Engineer: A phenylalanine juts from one of the target's helices, with tyrosines and lysines nearby. The target is an RNA polymerase sigma-70 region 4 domain-containing protein from Eubacteriaceae, possibly just one domain of it, and the design is a 63-residue helical minibinder.

Target sequence: MTKVDSNYKKTEKALYDYKFLKGYIELRKKDLAELDYQGVSATRLSLAKSDNRKISDPVGDEFESLERIKETWGKEIKIKENVISSIDYAISLLDDGERKIVEMKYKKCIRYKDIASFLGYSERQIIRINKRIIEKVGIVLFGIE

Starting binder: MDDDREEMLELLKEQFPEFSEDILMNFIQYVEDILDDDDEITDEELVAFFREYIREVFYGYNL

The two are predicted to dock like this:
Amino acid sequence: MTKVDSNYKKTEKALYDYKFLKGYIELRKKDLAELDYQGVSATRLSLAKSDNRKISDPVGDEFESLERIKETWGKEIKIKENVISSIDYAISLLDDGERKIVEMKYKKCIRYKDIASFLGYSERQIIRINKRIIEKVGIVLFGIE
Amino acid sequence: MDDDREEMLELLKEQFPEFSEDILMNFIQYVEDILDDDDEITDEELVAFFREYIREVFYGYNL
């Protein structure tokens, strides 16, 4: 509850989620392709297994259940693609140095201390620079408020 | 290297073998960023937090 109070924290979470979201999209697109190719035997194990309670519609509703799964996955992909596109756009507005910091911290999971050492900054300088980056990205993602 | 990171990674690999190390490390860094310097997290809390995180990412990007 508290950690969603600021656009700063939401923006950092989105940047961390980025790699996971891209992986999820690619997995789901693969799952959708498998469903279309084989009908019903697709990747039931990865995601829908633990959360997909059987709808208890055993007969013709198996086709409806399959179509619902496709619709659900399609909607999830689209939502996540929109998030990815928004993040990509926000990052495109950064300069090369800023993008490098974002890559190192949120994609390569490098700690501030090591980023600072690699780039020749103090740790305090990197934290300050990254704060401004997150504020810029946050405006693009979530607006000025 | 940081033994705490390695311990967290091994725990999450045991509990969530379906996820790549790359994803698990990404989550570990996220947790490190949101924890205050004095905060500690137990093994049970870390596992529960990861379950909530993947539930949010899979089903709740509009929660």
């Amino acid at each position: 509850m508290t950690k969603v109070d600021s656009n700063y924290k939401k923006t950092e979470k989105a940047l961390y989620d980025y790699k996971f979201l891209k992986g999820y999209i690619e997995l789901r697109k693969k799952d959708l392709a498998e469903l279309d190719y084989q009908g019903v035997s697709a990747t039931r194990l990865s995601l829908a297994k633990s959360d997909n309670r059987k709808i208890s519609d055993p007969v013709g509703d198996e086709f409806e259940s399959l179509e619902r799964i496709k619709e659900t996955w399609g909607k999830e992909i689209k939502i996540k693609e929109n998030v990815i596109s928004s993040i990509d756009y926000a990052i495109s507005l950064l300069d090369d140095g800023e993008r490098k910091i974002v890559e190192m911290k949120y994609k390569k999971c490098i700690r501030y201390k090591d980023i600072a050492s690699f780039l020749g900054y103090s740790e305090r300088q990197i934290i300050r620079i990254n704060k401004r980056i997150i504020e810029k990205v946050g405006i693009v993602l979530f607006g000025i408020e | 290297m940081d033994d705490d990171r390695e311990e967290m990674l091994e725990l999450l690999k045991e509990q969530f073998p379906e996820f790549s190390e790359d994803i698990l490390m990404n989550f570990i860094q996220y947790v490190e960023d949101i924890l205050d310097d004095d905060d500690e997290i137990t093994d049970e809390e870390l596992v529960a937090f990861f379950r909530e995180y993947i539930r949010e990412v899979f089903y709740g990007y509009n929660l």

Analyst: That phenylalanine is the target's F20, which faces the binder's second and third helices. Every structure and outcome here is computed, and none has experimental confirmation.

Engineer: Each substitution goes into the running best binder. What does F58W do? In helix 3, F58 rests on target F20 and Y24, and its backbone hydrogen-bonds to K80.

Analyst: Predicted binding holds level, so F58 stays. Tryptophan reaches target G23 and L27 as well but loses the K80 bond, perhaps an even trade.

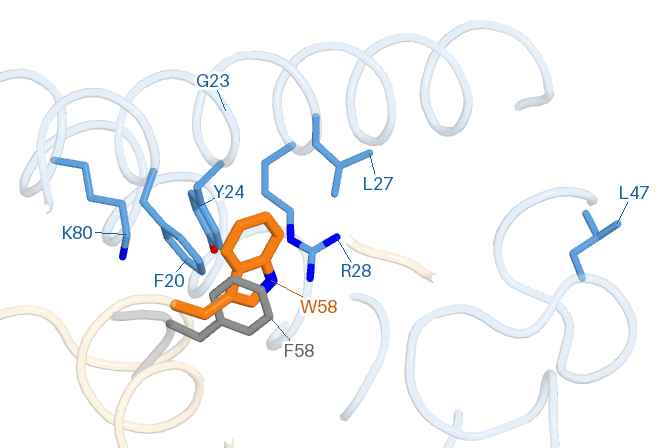
F58W beside target F20, G23, Y24, L27 and K80, with the old side chain gray, the new one orange and target residues blue. Dashes in these pictures mark polar contacts in a single prediction; a bond that most other predictions lack is treated as absent in the text.

Engineer: What about D22K in helix 2, where the aspartate forms a salt bridge with target K19?

Analyst: It is predicted to impair binding and is dropped. No reliable pose emerges, probably because an attraction becomes a repulsion between lysines.

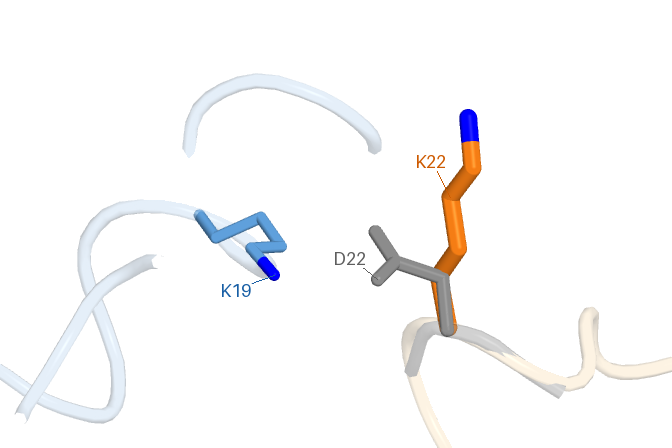
D22K overlaid on the earlier design's pose, with target K19.

Engineer: And R5P with Y61H? R5 lies against target R111, while Y61 hydrogen-bonds to D17 and touches L21 and V83.

Analyst: The pair is expected to give a weaker binder and is discarded. Its placement is uncertain. Proline could disturb helix 1 and histidine could cover less surface, but their effects can't be separated.

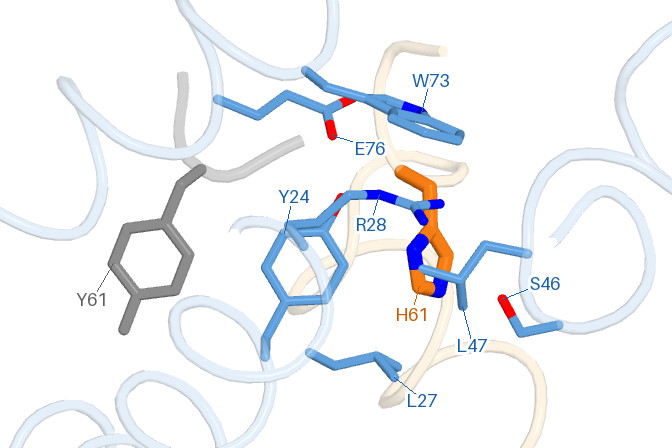
Y61H overlaid on the earlier design's pose, with target Y24, L27, R28 and E76.

Engineer: How does N26S fare? N26 hydrogen-bonds to the backbone of target Y16 and touches C109.

Analyst: It is predicted to improve binding and becomes the running best. Serine only grazes target Y16, K19, Y106 and C109, but binder Y53 now meets F20 and V57 meets L21. The smaller residue may let the helices settle better.

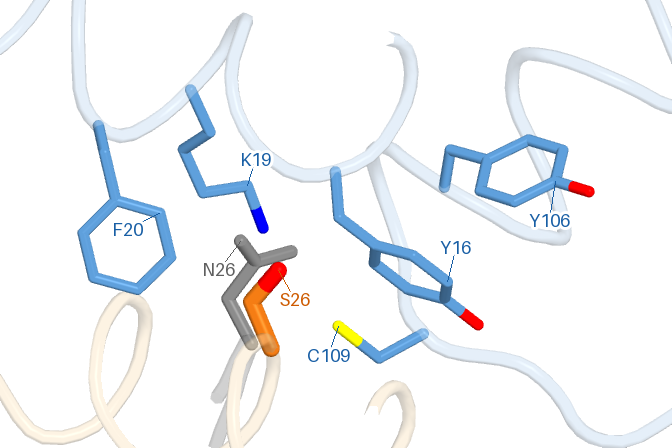
N26S among target Y16, K19, F20, Y106 and C109.

Engineer: Y30 lies against target K13 and Y16. What happens with Y30V?

Analyst: Predicted binding is sharply diminished, so tyrosine stays. There is no dependable pose. Valine is probably too short to replace a ring spanning a lysine chain and another aromatic.

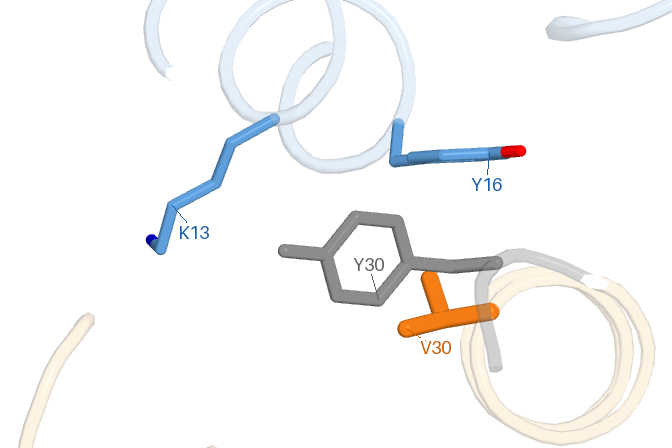
Y30V with target K13 and Y16.

Engineer: Does F58Y matter, given the phenylalanine's contacts with target F20, Y24 and K80?

Analyst: Binding is expected to be about the same, and it isn't adopted. The ring still covers F20 and Y24, and the hydroxyl finds no evident partner.

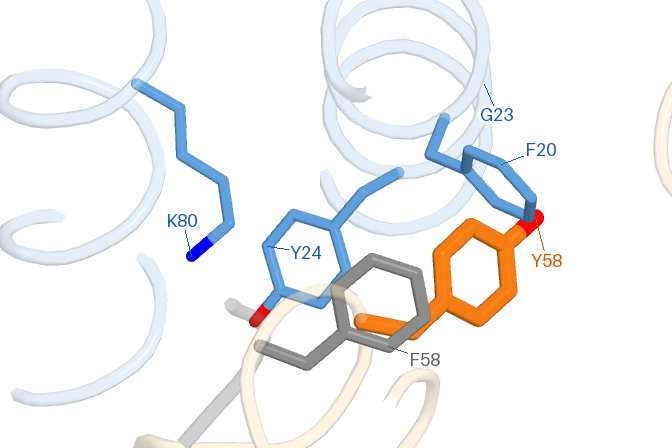
F58Y with target F20, G23, Y24 and K80.

Engineer: What about S26E, where serine lightly touches target Y16, K19, Y106 and C109?

Analyst: This design is expected to be a much weaker binder and is set aside. With no convincing pose, I can only infer that a long, charged side chain fits poorly here, even with K19 nearby.

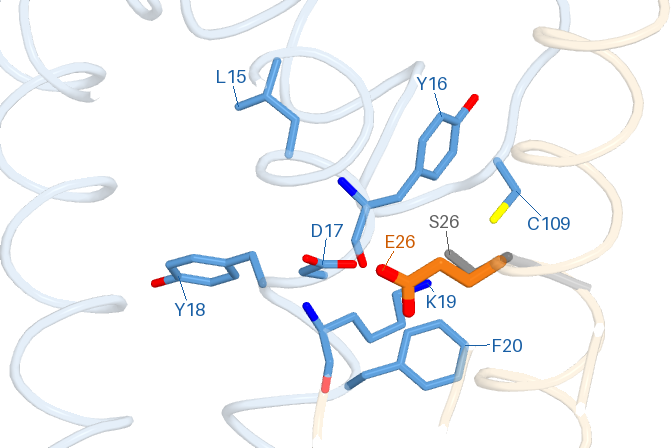
S26E overlaid on the earlier design's pose, with target Y16, K19, F20 and C109.

Engineer: And Q29A? Q29 sits against target Y16 and C109, hydrogen-bonding to Y16 and the K105 backbone.

Analyst: The substitution is predicted to boost binding and is carried forward. Alanine loses both bonds but still touches Y16 and C109, and binder R5 gains a bond to the C109 backbone. A close fit and alanine's preference for helices may outweigh the loss.

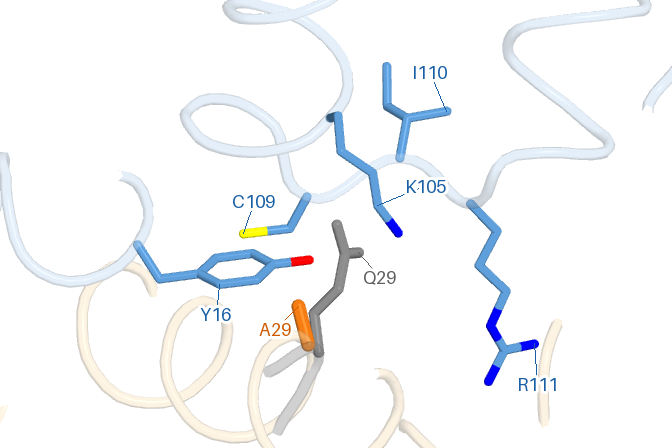
Q29A with target Y16, K105, C109 and R111.

Engineer: What does F58Y do in this background, where F58 rests on target F20 and Y24?

Analyst: Predicted binding is essentially unchanged, so F58 remains. Tyrosine keeps both contacts and its backbone bonds to target K80, apparently to little effect.

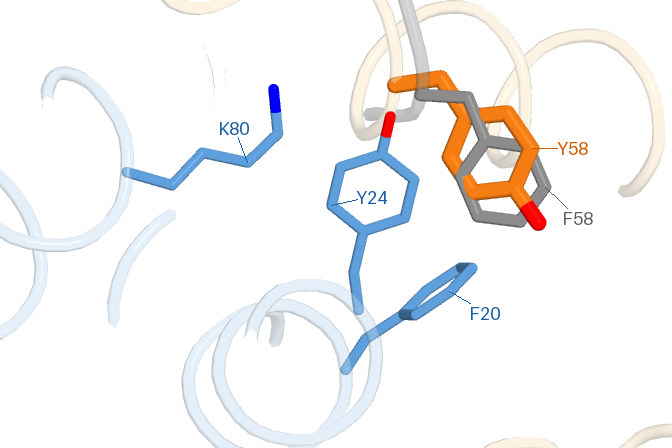
F58Y with target F20, Y24 and K80.

Engineer: S26 now hydrogen-bonds to target K19. How does S26T compare?

Analyst: A stronger binder is expected, making this the running best. Threonine keeps the bond and nestles against target Y16, K19, F20 and C109. Its extra methyl probably fills space that serine leaves empty.

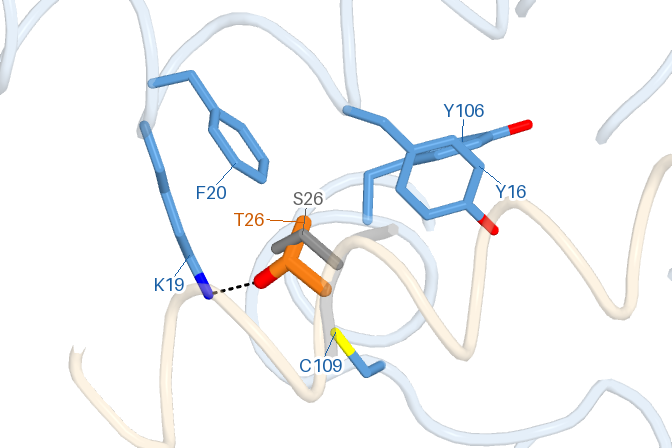
S26T among target Y16, K19, F20, Y106 and C109.

Engineer: What about Y59W in helix 3, where tyrosine just brushes target Y24 and E76?

Analyst: It is predicted to diminish binding and isn't kept. Tryptophan makes the same faint contacts, while binder F58 loses touch with target F20. The bulkier ring may unsettle its neighbour.

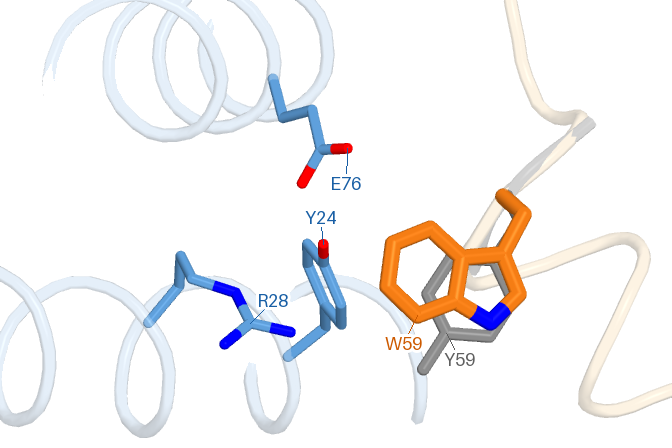
Y59W with target Y24, R28 and E76.

Engineer: And R5K with I23Y? R5 bonds to the target's C109 backbone and touches R111, while I23 lies on K19 and F20.

Analyst: Together they are predicted to impair binding severely, and neither is retained. The pose is unreliable. Lysine might lose the backbone bond, or tyrosine might crowd F20, but neither is examined alone.

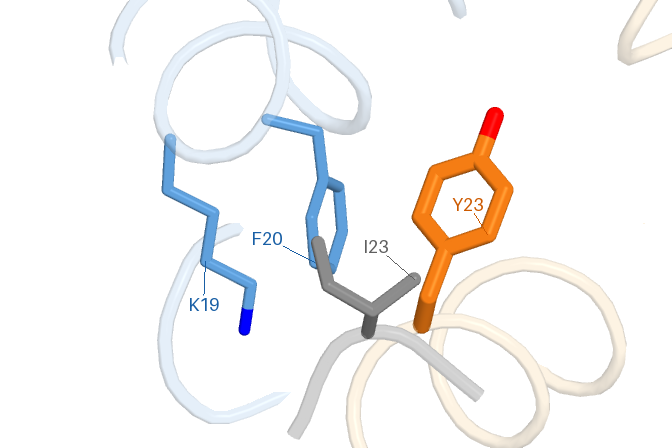
I23Y with target K19 and F20.

Engineer: E32 forms a salt bridge with target R111. What does E32H do?

Analyst: Expect a weaker binder, so glutamate stays. Histidine makes no lasting contact with the target, and the missing charge pair is the likely cost.

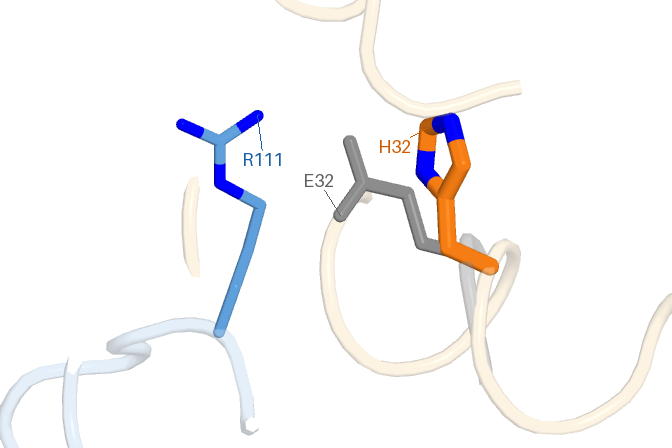
E32H with target R111.

Engineer: How about I23L, at that contact with target K19 and F20?

Analyst: Leucine is predicted to improve binding and joins the running best. It touches the same residues, while binder N62 gains a hydrogen bond to target K80. The local contacts don't explain the gain, though leucine generally suits helices better.

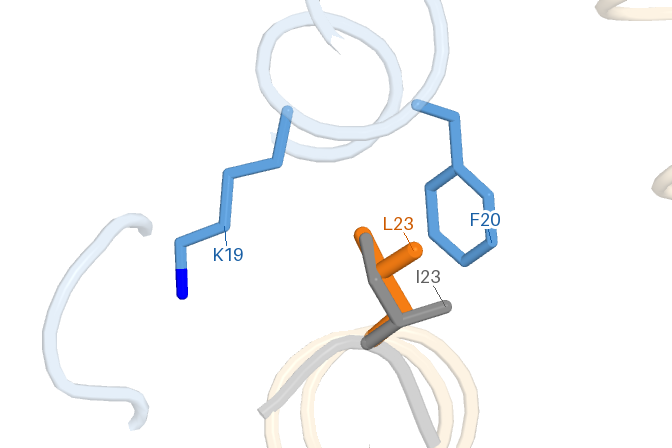
I23L with target K19 and F20.

Engineer: What about F58Y with G60N? F58 contacts target F20, Y24 and K80, while G60, in the tail loop, has no steady partner.

Analyst: The combination is predicted to boost binding, and both are kept. Y58 preserves those contacts and N60 adds none, but binder L63 now reaches target V83 and L141. The tail may be repositioned. F58Y alone is neutral in earlier backgrounds, but G60N is never isolated, so the credit belongs to the pair.

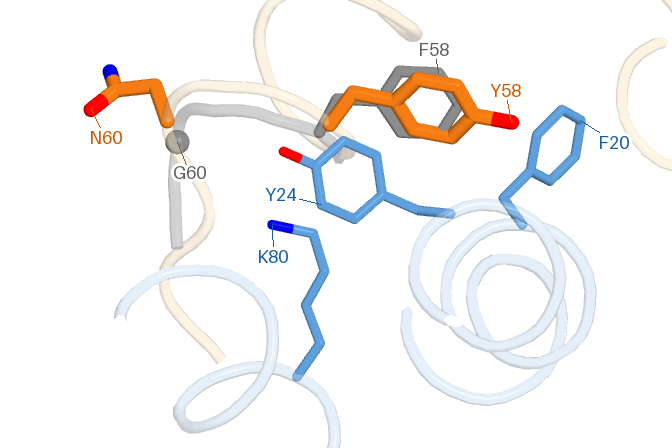
F58Y and G60N, with target F20, Y24 and K80.

Engineer: L23 lies on target K19 and F20. What happens with L23Q?

Analyst: Predicted binding hardly moves, and leucine stays. Glutamine touches both residues, suggesting that the position tolerates a polar tip.

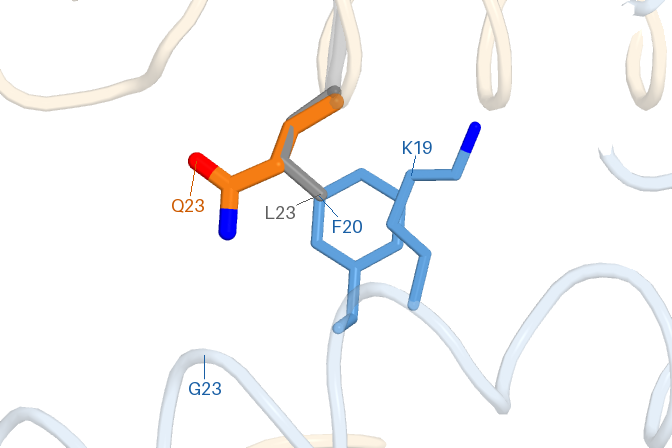
L23Q with target K19, F20 and G23.

Engineer: And T26I? Threonine touches target Y16, F20 and C109 and hydrogen-bonds to K19.

Analyst: The design is expected to bind about equally well, so T26 remains. Isoleucine touches all four without the hydrogen bond. Its similarly branched shape and extra nonpolar surface may compensate.

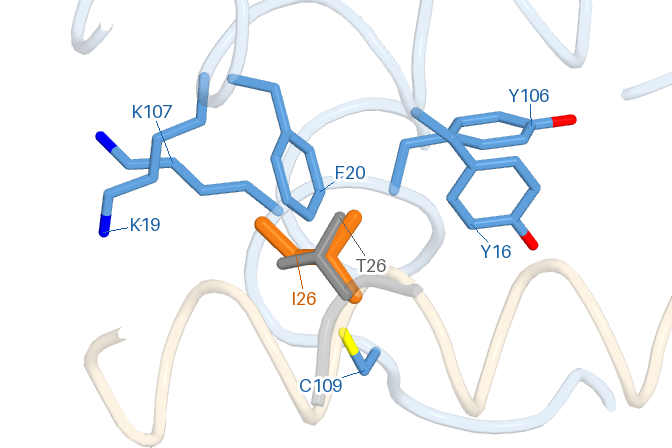
T26I among target Y16, K19, F20, Y106 and C109.

Engineer: How does L23M fare, replacing the leucine against target K19 and F20?

Analyst: No real change in binding is predicted, and it isn't adopted. Methionine keeps both contacts, so a flexible chain seems to serve as well.

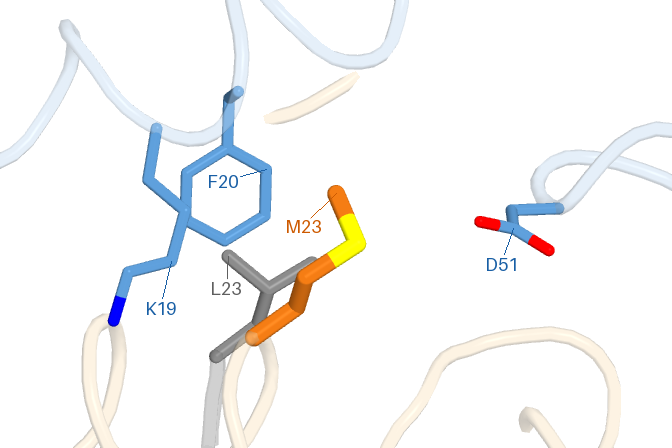
L23M with target K19 and F20.

Engineer: Which design comes out best overall?

Analyst: The one carrying I23L, N26T, Q29A, F58Y and G60N. It is expected to be a far stronger binder than the start, with a confidently modelled interface.

Final binder: MDDDREEMLELLKEQFPEFSEDLLMTFIAYVEDILDDDDEITDEELVAFFREYIREVYYNYNL

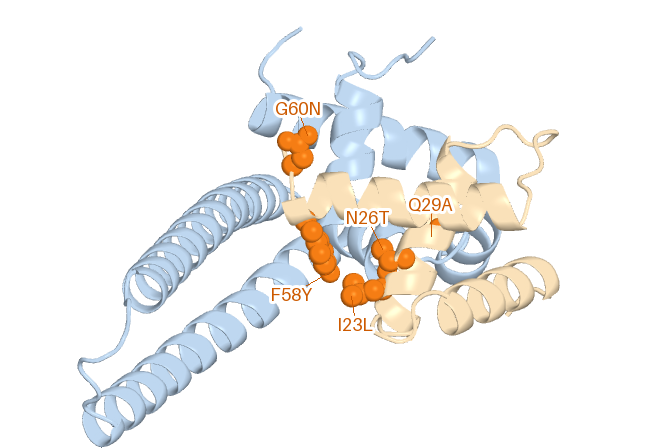
The final complex, with the target pale blue, the binder pale orange and side chains that differ from the start as orange spheres.

Engineer: So what does this target want from a binder?

Analyst: The predictions favor close packing around target F20 and Y16. In the binder, that means a compact, uncharged, branched residue such as threonine or isoleucine at 26, alanine at 29 and tyrosine at 30. Position 23 takes leucine, methionine or glutamine, and 58 accepts any of the three large aromatics against target F20 and Y24. Binder Y53, Y61 and L63 extend the modelled interface over target D17, L21 and V83, though their individual worth is untested.

At the edges, the predictions favor acidic residues at binder 22 and 32, facing target K19 and R111. They disfavor removing those charges, putting glutamate at 26, shrinking 30 to valine or enlarging 59 to tryptophan, and they also count against the pairs R5P with Y61H and R5K with I23Y.